The target is a bacterial four-helix bundle protein, or possibly one domain of it. Its binding site is a long, mostly helical surface, with hydrophobic side chains and small glycines bordered by charged and polar residues.

Target sequence: MMDQAPGISRTLSRQLLRSGTSIGANVEEGQASQSRADFVAKYSIACKEARETHYWLRLLSASEIVPTEKLKDLLDEADQLVAILISIVKKCRANNRKGDTKLEA

The starting design is a 69-residue minibinder with two helices: NLSPAEIPKKRMKKMKKLVKEVKKEKEKEKDGEEKEELELVLIAPKALERFFKRLAELMRLFSELDSSQ

A model of the two together, with the target as the first chain:
Amino acid sequence: MMDQAPGISRTLSRQLLRSGTSIGANVEEGQASQSRADFVAKYSIACKEARETHYWLRLLSASEIVPTEKLKDLLDEADQLVAILISIVKKCRANNRKGDTKLEA
Amino acid sequence: NLSPAEIPKKRMKKMKKLVKEVKKEKEKEKDGEEKEELELVLIAPKALERFFKRLAELMRLFSELDSSQ
Repeated sequence: MMDQAPGISRTLSRQLLRSGTSIGANVEEGQASQSRADFVAKYSIACKEARETHYWLRLLSASEIVPTEKLKDLLDEADQLVAILISIVKKCRANNRKGDTKLEA
Repeated sequence: NLSPAEIPKKRMKKMKKLVKEVKKEKEKEKDGEEKEELELVLIAPKALERFFKRLAELMRLFSELDSSQ
């Protein structure tokens, strides 16, 4: 059966879909969190998933299964998303360390 | 000439002034950092929406490749 052989494109699309949708799920969970620690934990997972998604996109680009021009915008958006999520996590961690001396209640 | 009661009042005034100055500086610094953090958090959903739009386009391309055989 010629139709049942899994290809590189099928494997990469499954990985992209799983890791890509996980970014959104974790961002939504983080926005619903009731503590700063839980917020940072969820956004850290979202950041990890975004980095993984970016890796799969770079692998897809190198494989040449999809024309590079069709991937350029998606790669750029993924890179921006990774940078935004990294910055959020770094800001939240820095604020936790600084804010503990501020005040009396 | 200072009585014991006067010493605590003088220390209390000095401490209140110092606390007020420290609080003012921390509020200024904290407001700026919180504003930047809030801006990043508000940008993330928009960036995620643009990313998902492009990801959906790619997934449709894969679906077309499967069906076009």

Every verdict on binding here rests on predicted structures, so structures and outcomes alike are computed rather than measured. Each design makes its mutations in the current lead, the best binder up to that point.

## Design 1

Q: How should a binder with arginine in place of Lys23 and proline in place of Leu48 rank against the starting design?

A: Below it in predicted binding. Binder Lys23 has no steady target contact, but Leu48 rests against target Ile23, Gly24, Val27 and Leu81. The variant cannot be placed reliably on the target. Proline probably removes that packing and disturbs the second helix, though the mutations are not tested separately.

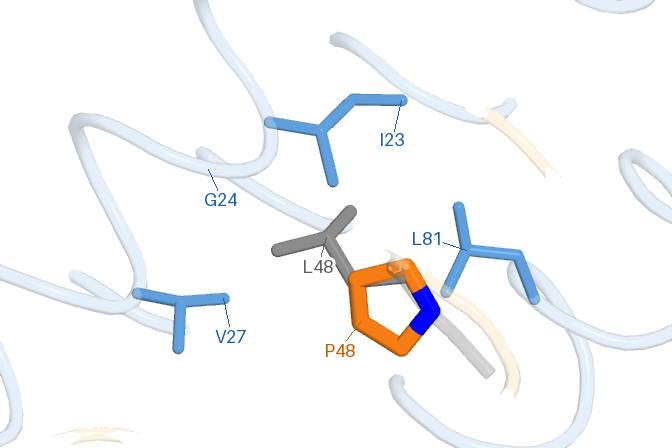
Proline in place of binder Leu48, with the old side chain gray, the new one orange, and target Ile23, Gly24, Val27 and Leu81 blue. The close-ups each come from a single predicted structure, whose polar contacts are dashed; some don't hold up in repeat predictions, and the text doesn't count them.

## Design 2

Q: Is valine in place of Leu40 enhancing, neutral or detrimental for affinity?

A: Detrimental, by prediction. Binder Leu40 lies against target Ser87, Ile88 and Lys91, and with valine the binding arrangement becomes uncertain. Valine is shorter and branches close to the backbone, so it may both fall short of this patch and suit the helix less well.

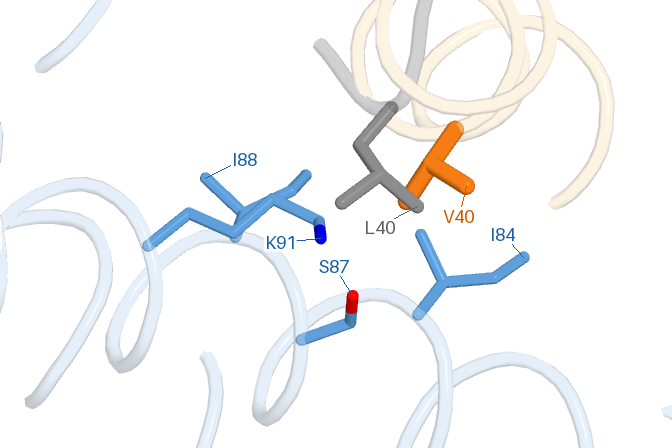
Valine in place of binder Leu40, with target Ile84, Ser87, Ile88 and Lys91.

## Design 3

Q: Would you keep or drop a design with leucine in place of Ala44, phenylalanine in place of Leu48, serine in place of Arg54 and valine in place of Leu55?

A: Drop it; predicted binding suffers. In the current lead, Ala44 and Leu55 graze the target, Leu48 fits a hydrophobic patch, and Arg54 forms a salt bridge with target Asp73. Larger side chains at 44 and 48 could crowd the interface, but there is no dependable model to confirm this.

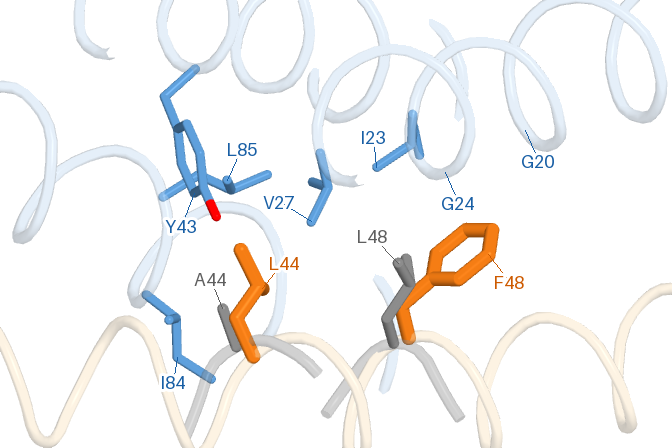
Phenylalanine in place of binder Leu48 and leucine in place of Ala44, with target Ile23, Val27, Tyr43 and Ile84.

## Design 4

Q: Is the binder stronger with glutamine in place of Glu33, phenylalanine in place of Leu48, valine in place of Phe51 and lysine in place of Leu55?

A: No, it is predicted to be weaker, and its placement is unclear. Binder Glu33 normally pairs with target Lys98, while Phe51 sits among target Thr53, Leu74, Glu77, Ala78 and Leu81. Valine may underfill that pocket, and lysine would bring a charge near target Leu16 and Leu74. Any of the mutations could contribute.

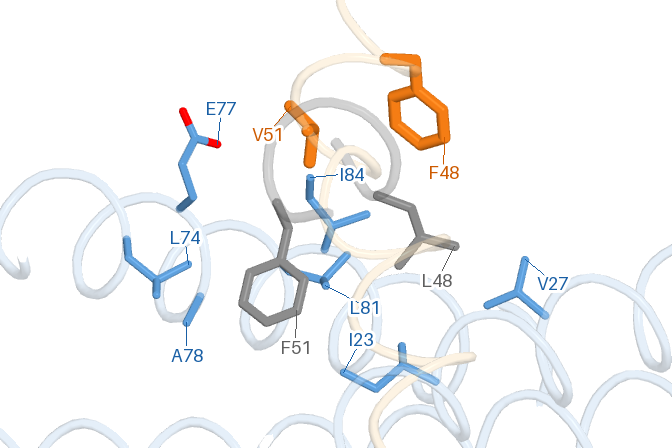
Valine in place of binder Phe51 and phenylalanine in place of Leu48, overlaid on the earlier pose, with target Ile23, Val27, Leu74 and Leu81.

## Design 5

Q: Does proline in place of Lys30 make the binder stick better?

A: No, computed binding stays roughly where it was, and the current lead stands. Neither residue makes steady contact with the target. Binder position 30 lies in a loop, which probably accommodates proline's rigid backbone more easily than a helix would.

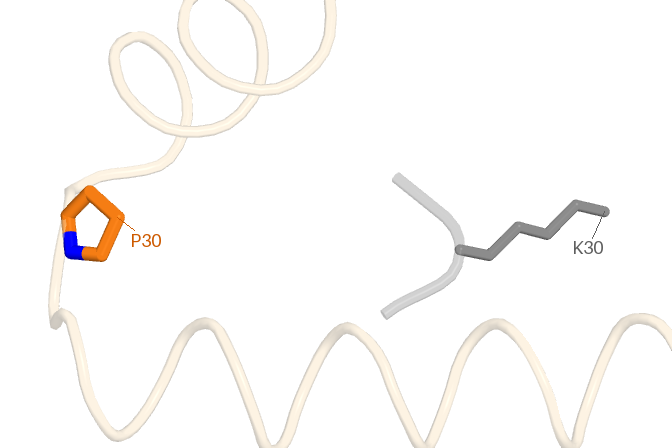
Proline in place of binder Lys30, with the old binder overlaid on the new pose and no target residue close enough to draw.

## Design 6

Q: Is binding worse or better with asparagine in place of Arg50 and tyrosine in place of Arg54?

A: Neither; the prediction is about the same, so the current lead stays. The arginines' salt bridges to target Glu77 and Asp73 disappear, as does a hydrogen bond to target Gln80. However, both new residues touch Glu77, and Tyr54 retains packing against target Asp73 and Leu74. Binder Arg11 also picks up a salt bridge to Glu77, which may compensate.

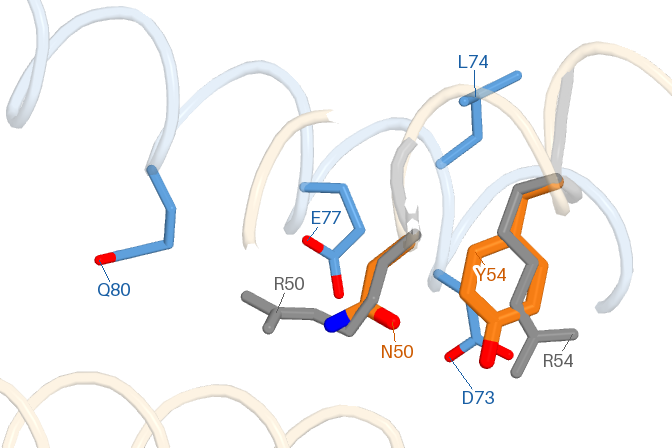
Tyrosine in place of binder Arg54 and asparagine in place of Arg50, with target Asp73, Leu74, Glu77 and Gln80.

## Design 7

Q: Where does a design with valine in place of Leu40 and leucine in place of Phe51 rank against the current lead?

A: Below it in predicted binding, with no trustworthy bound structure. Both mutations shrink side chains that meet the target, around its Ile88 and Leu81 respectively. Valine at 40 is already unfavorable alone, so this says little about leucine at 51.

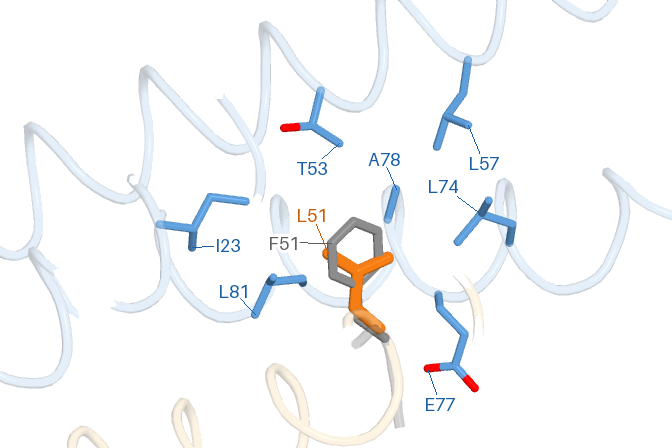
Leucine in place of binder Phe51, with target Thr53, Leu74, Glu77, Ala78 and Leu81.

## Design 8

Q: How would you classify the effect of aspartate in place of both Glu33 and Glu37, methionine in place of Leu40 and valine in place of Met59?

A: Detrimental to modelled affinity. Binder Glu37 ordinarily forms a salt bridge with target Arg36 and a hydrogen bond with target Asn95, which the shorter aspartate may not reach. The packing of binder Leu40, and of Met59 against target Ser13 and Leu16, is also at risk. The new contacts are too uncertain to identify a cause.

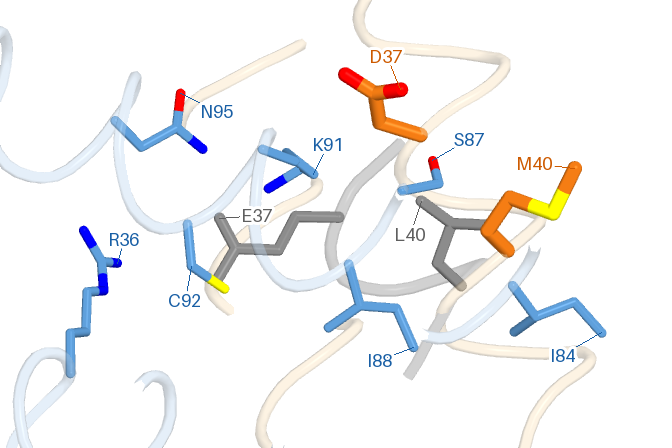
Methionine in place of binder Leu40 and aspartate in place of Glu37, with target Arg36, Ile88, Lys91 and Asn95.

## Design 9

Q: Would you keep or drop proline in place of Ala47?

A: Drop it; binding is expected to suffer. Binder Ala47 only brushes target Glu77, Leu81 and Ile84, yet the variant finds no convincing fit. Proline lacks the backbone hydrogen needed for helical hydrogen bonding, so a distorted second helix is the likely cause.

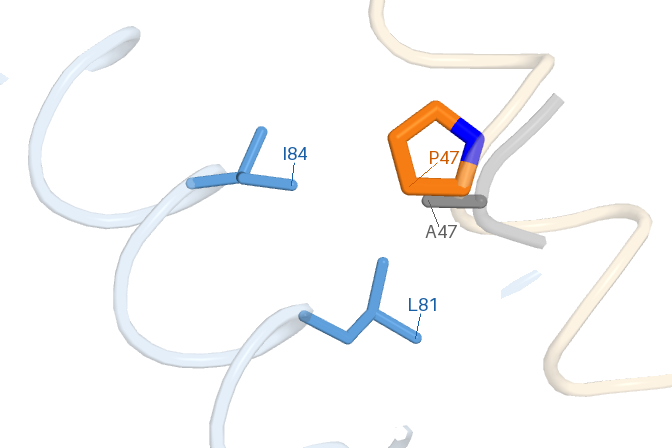
Proline in place of binder Ala47, with target Leu81 and Ile84.

## Design 10

Q: Do serine in place of Leu40, leucine in place of Phe51, lysine in place of Leu61 and methionine in place of Phe62 give a stronger binder?

A: No, a weaker one by prediction. All the original residues pack against the target, with Leu61 and Phe62 both meeting target Val66. The variant's contacts are unresolved, but polar serine and charged lysine plausibly sacrifice hydrophobic packing toward both ends of the helix.

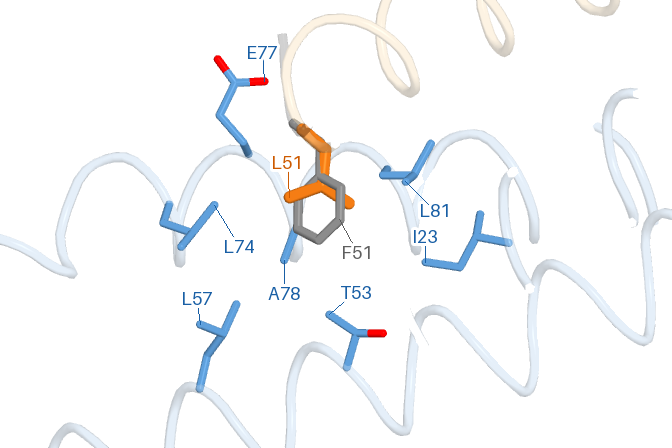
Leucine in place of binder Phe51, with target Ile23, Thr53, Leu57, Leu74 and Leu81.

## Design 11

Q: In your view, does binding improve with leucine in place of Ala47, histidine in place of Phe51, methionine in place of Leu58 and glutamine in place of Asp66?

A: No, computed binding gets worse. In the current lead, Leu58 nestles among target Leu60, Val66, Leu71 and Leu74, while Ala47 and Asp66 make only glancing contact. Histidine may be too polar for Phe51's pocket, or leucine too bulky at 47. Without a reliable complex, both remain guesses.

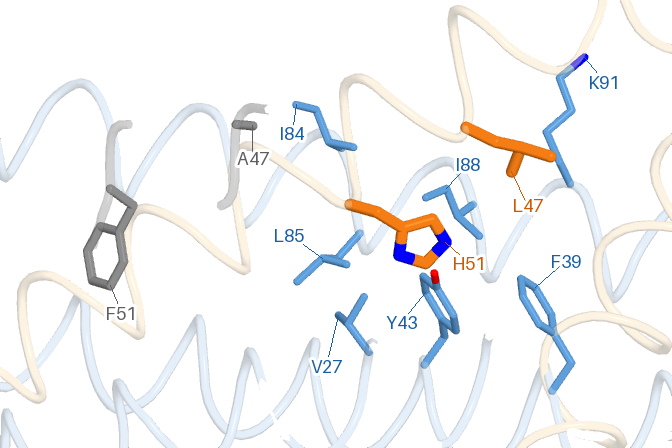
Histidine in place of binder Phe51 and leucine in place of Ala47, overlaid on the earlier pose, with target Val27, Phe39, Tyr43 and Ile88.

## Design 12

Q: Is binding better or worse with methionine in place of Lys26 and proline in place of Glu37?

A: Worse in the prediction, which leaves the binder's position in doubt. Binder Lys26 hardly reaches target Lys102, whereas Glu37 engages target Arg36, Cys92 and Asn95. Proline is the likelier cause, since it removes the charge and can strain the helix, but it is not tested alone.

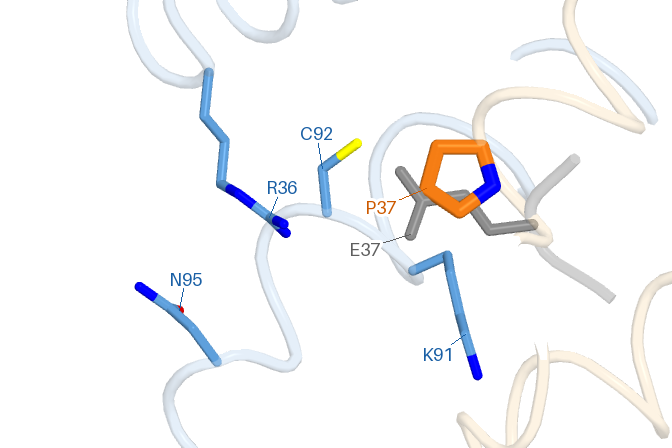
Proline in place of binder Glu37, with target Arg36, Lys91, Cys92 and Asn95.

## Design 13

Q: How should tyrosine in place of Phe52 rank against the current lead?

A: Above it in predicted binding, and this design becomes the current lead. The ring still lies over target Gly20, Thr21 and Gly24, and tyrosine adds hydrogen bonds to their backbone. Glycines leave the backbone accessible, which probably explains why a flat ring bearing a hydroxyl suits this spot.

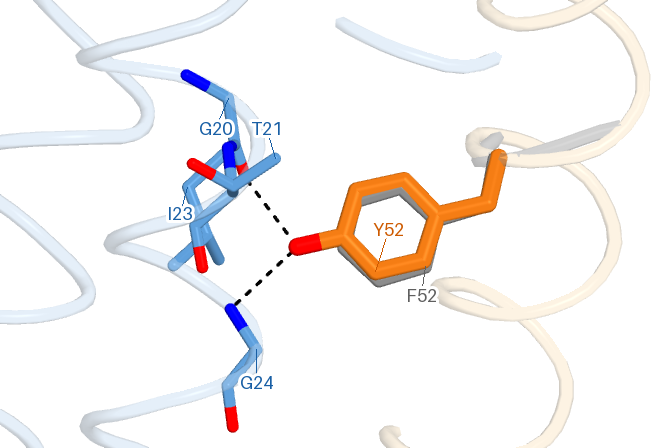
Tyrosine in place of binder Phe52, with target Gly20, Thr21, Ile23 and Gly24.

## Design 14

Q: Are isoleucine in place of Val41 and asparagine in place of Asp66 together enhancing, neutral or detrimental?

A: Neutral for predicted affinity, so the current lead is unchanged. Binder Ile41 keeps valine's contact with target Ile88 and also reaches target Phe39. Unlike the aspartate, Asn66 hydrogen-bonds to target Ser9 and leans on target Arg10. Added contacts do not always improve the prediction.

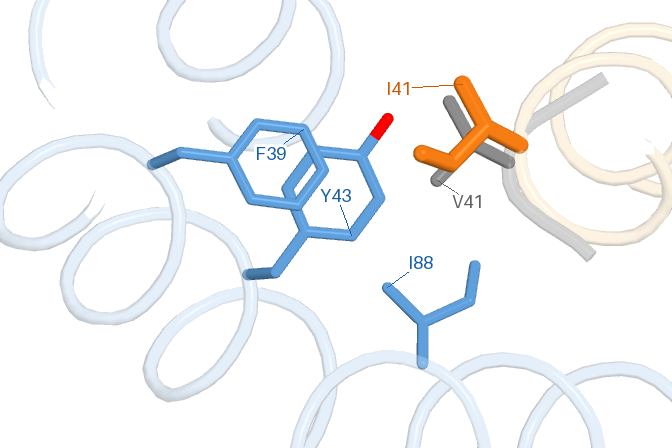
Isoleucine in place of binder Val41, with target Phe39, Tyr43 and Ile88.

## Design 15

Q: Is the binder stronger with methionine in place of both Arg11 and Glu25, isoleucine in place of Val41 and asparagine in place of Asp66?

A: Yes, it is predicted to be far stronger, and all four mutations carry forward. Binder Arg11 and Glu25 have no steady contacts, but Met11 settles against target Thr21 and Gly24, and Met25 skims target Gln31. Binder Ile41 meets target Phe39, and Asn66 again bonds to target Ser9.

More of the first helix now engages: binder Ile7 and Pro8 touch target Leu17, and Lys14 forms a salt bridge with target Glu28. Meanwhile, binder Leu48 loses contact with target Gly24, and Tyr52 its hydrogen bond to target Thr21. Since the mutations at 41 and 66 are neutral as a pair, the gain probably depends on one or both methionines, with the contacts pointing toward Met11.

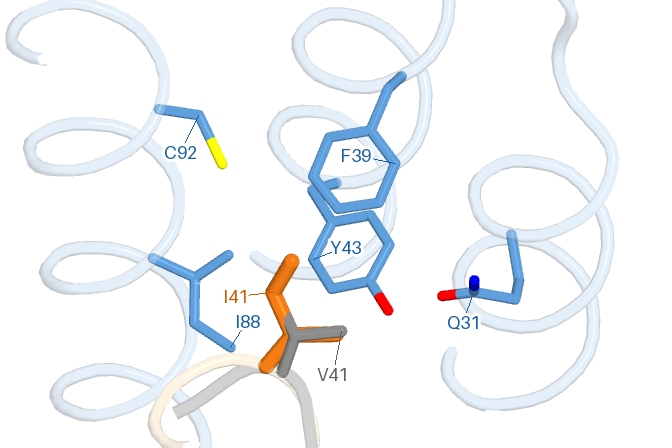
Isoleucine in place of binder Val41, with target Gln31, Phe39, Tyr43, Ile88 and Cys92.

## Design 16

Q: Would you keep or drop alanine in place of Pro8 together with leucine in place of Phe62?

A: Keep them; modelled binding improves, making this the current lead. Binder Ala8 gives up proline's contact with target Leu17, which binder Pro4 takes over. Leu62 stays against target Ser13 and Leu60 but leaves target Ser9. Alanine may steady the first helix, or leucine may fit more comfortably; the contacts alone do not explain the gain.

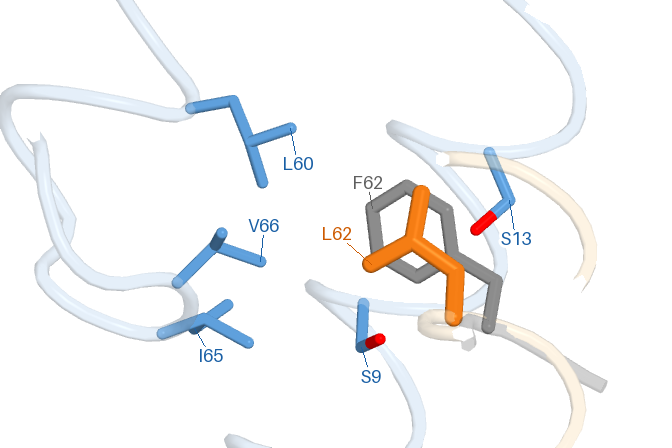
Leucine in place of binder Phe62, with target Ser9, Ser13, Leu60, Ile65 and Val66.

## Design 17

Q: Does the binder stick better with asparagine in place of both Lys14 and Gln69, lysine in place of Glu34 and isoleucine in place of Asn66?

A: No, predicted binding stays about level, and the mutations are not kept. Binder position 14 loses its salt bridge to target Glu28, and position 34 its faint contact with target Arg36. Ile66 still touches target Ser9 and Arg10, without the hydrogen bond. New packing between Asn69 and target Pro6 may offset these losses, or they may matter little.

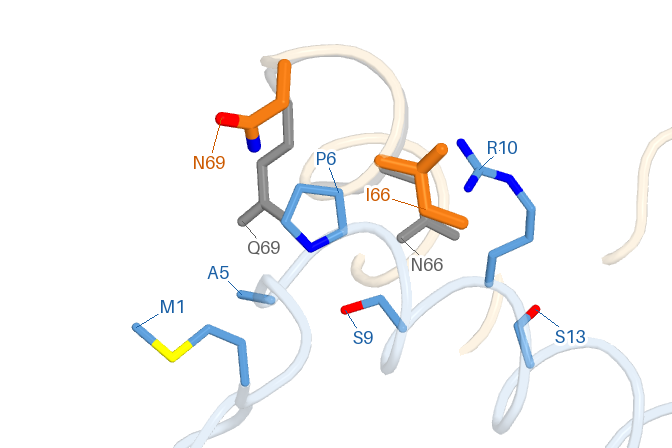
Isoleucine in place of binder Asn66 and asparagine in place of Gln69, with target Pro6, Ser9, Arg10 and Ser13.

## Design 18

Q: Is binding worse or better with lysine in place of Ala44, isoleucine in place of Ala47 and serine in place of both Leu48 and Asn66?

A: Far worse by prediction, so the design is dropped. The binder's alanines lightly touch a hydrophobic stretch around target Leu81 and Ile84, Leu48 meets target Ile23, Val27 and Leu81, and Asn66 bonds to target Ser9. No credible complex emerges for the variant. A buried charge, extra bulk and lost packing could all contribute.

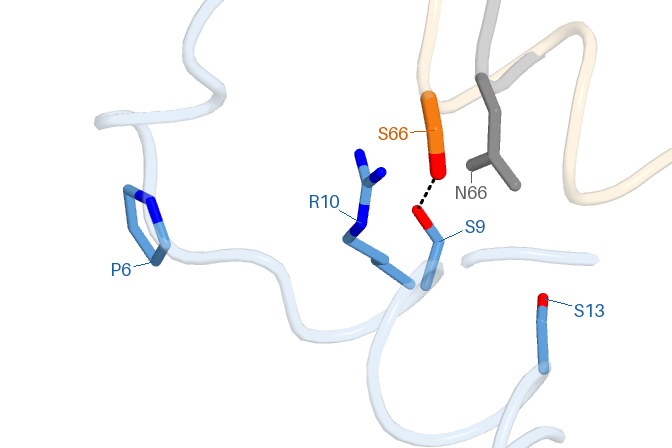
Serine in place of binder Asn66, with target Pro6, Ser9, Arg10 and Ser13.

## What the target wants

Design 16 is the best overall, with predicted binding far better than the starting design's.

Final sequence: NLSPAEIAKKMMKKMKKLVKEVKKMKEKEKDGEEKEELELILIAPKALERFYKRLAELMRLLSELNSSQ

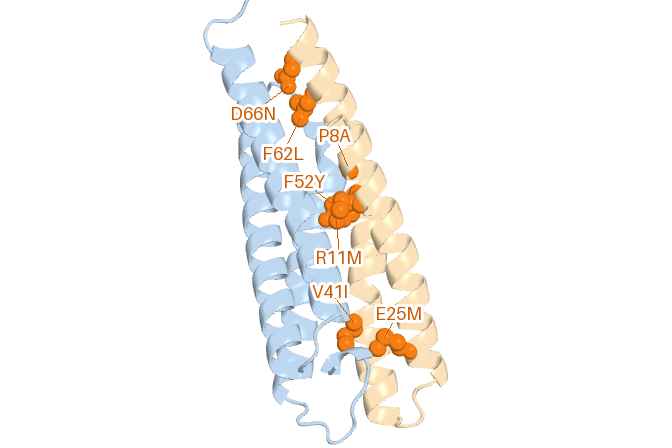
The whole final complex, with the target pale blue, the binder pale orange and side chains that differ from the start as orange spheres.

The predictions favor a hydrophobic stripe along the binder's second helix, built from Leu40, Leu48, Phe51 and Leu58 and extended by Met59, Leu61 and Leu62. The clearest preferences, each from a single mutation, are leucine over valine at 40 and tyrosine over phenylalanine at 52, where the hydroxyl can reach the target's backbone.

They also favor a first helix that joins the interface, with Met11 against target Thr21 and Gly24, although Met11, Ala8 and Leu62 each arrive alongside other mutations. Among the charged positions, binder Glu37 appears worth preserving opposite target Arg36, while the salt bridges from 14, 50 and 54 look replaceable.

The predictions argue against proline within the second helix. More tentatively, since the evidence comes from combined mutations, they disfavor bulky or charged replacements for Ala44 and Ala47, and small or polar side chains in the middle of the hydrophobic stripe.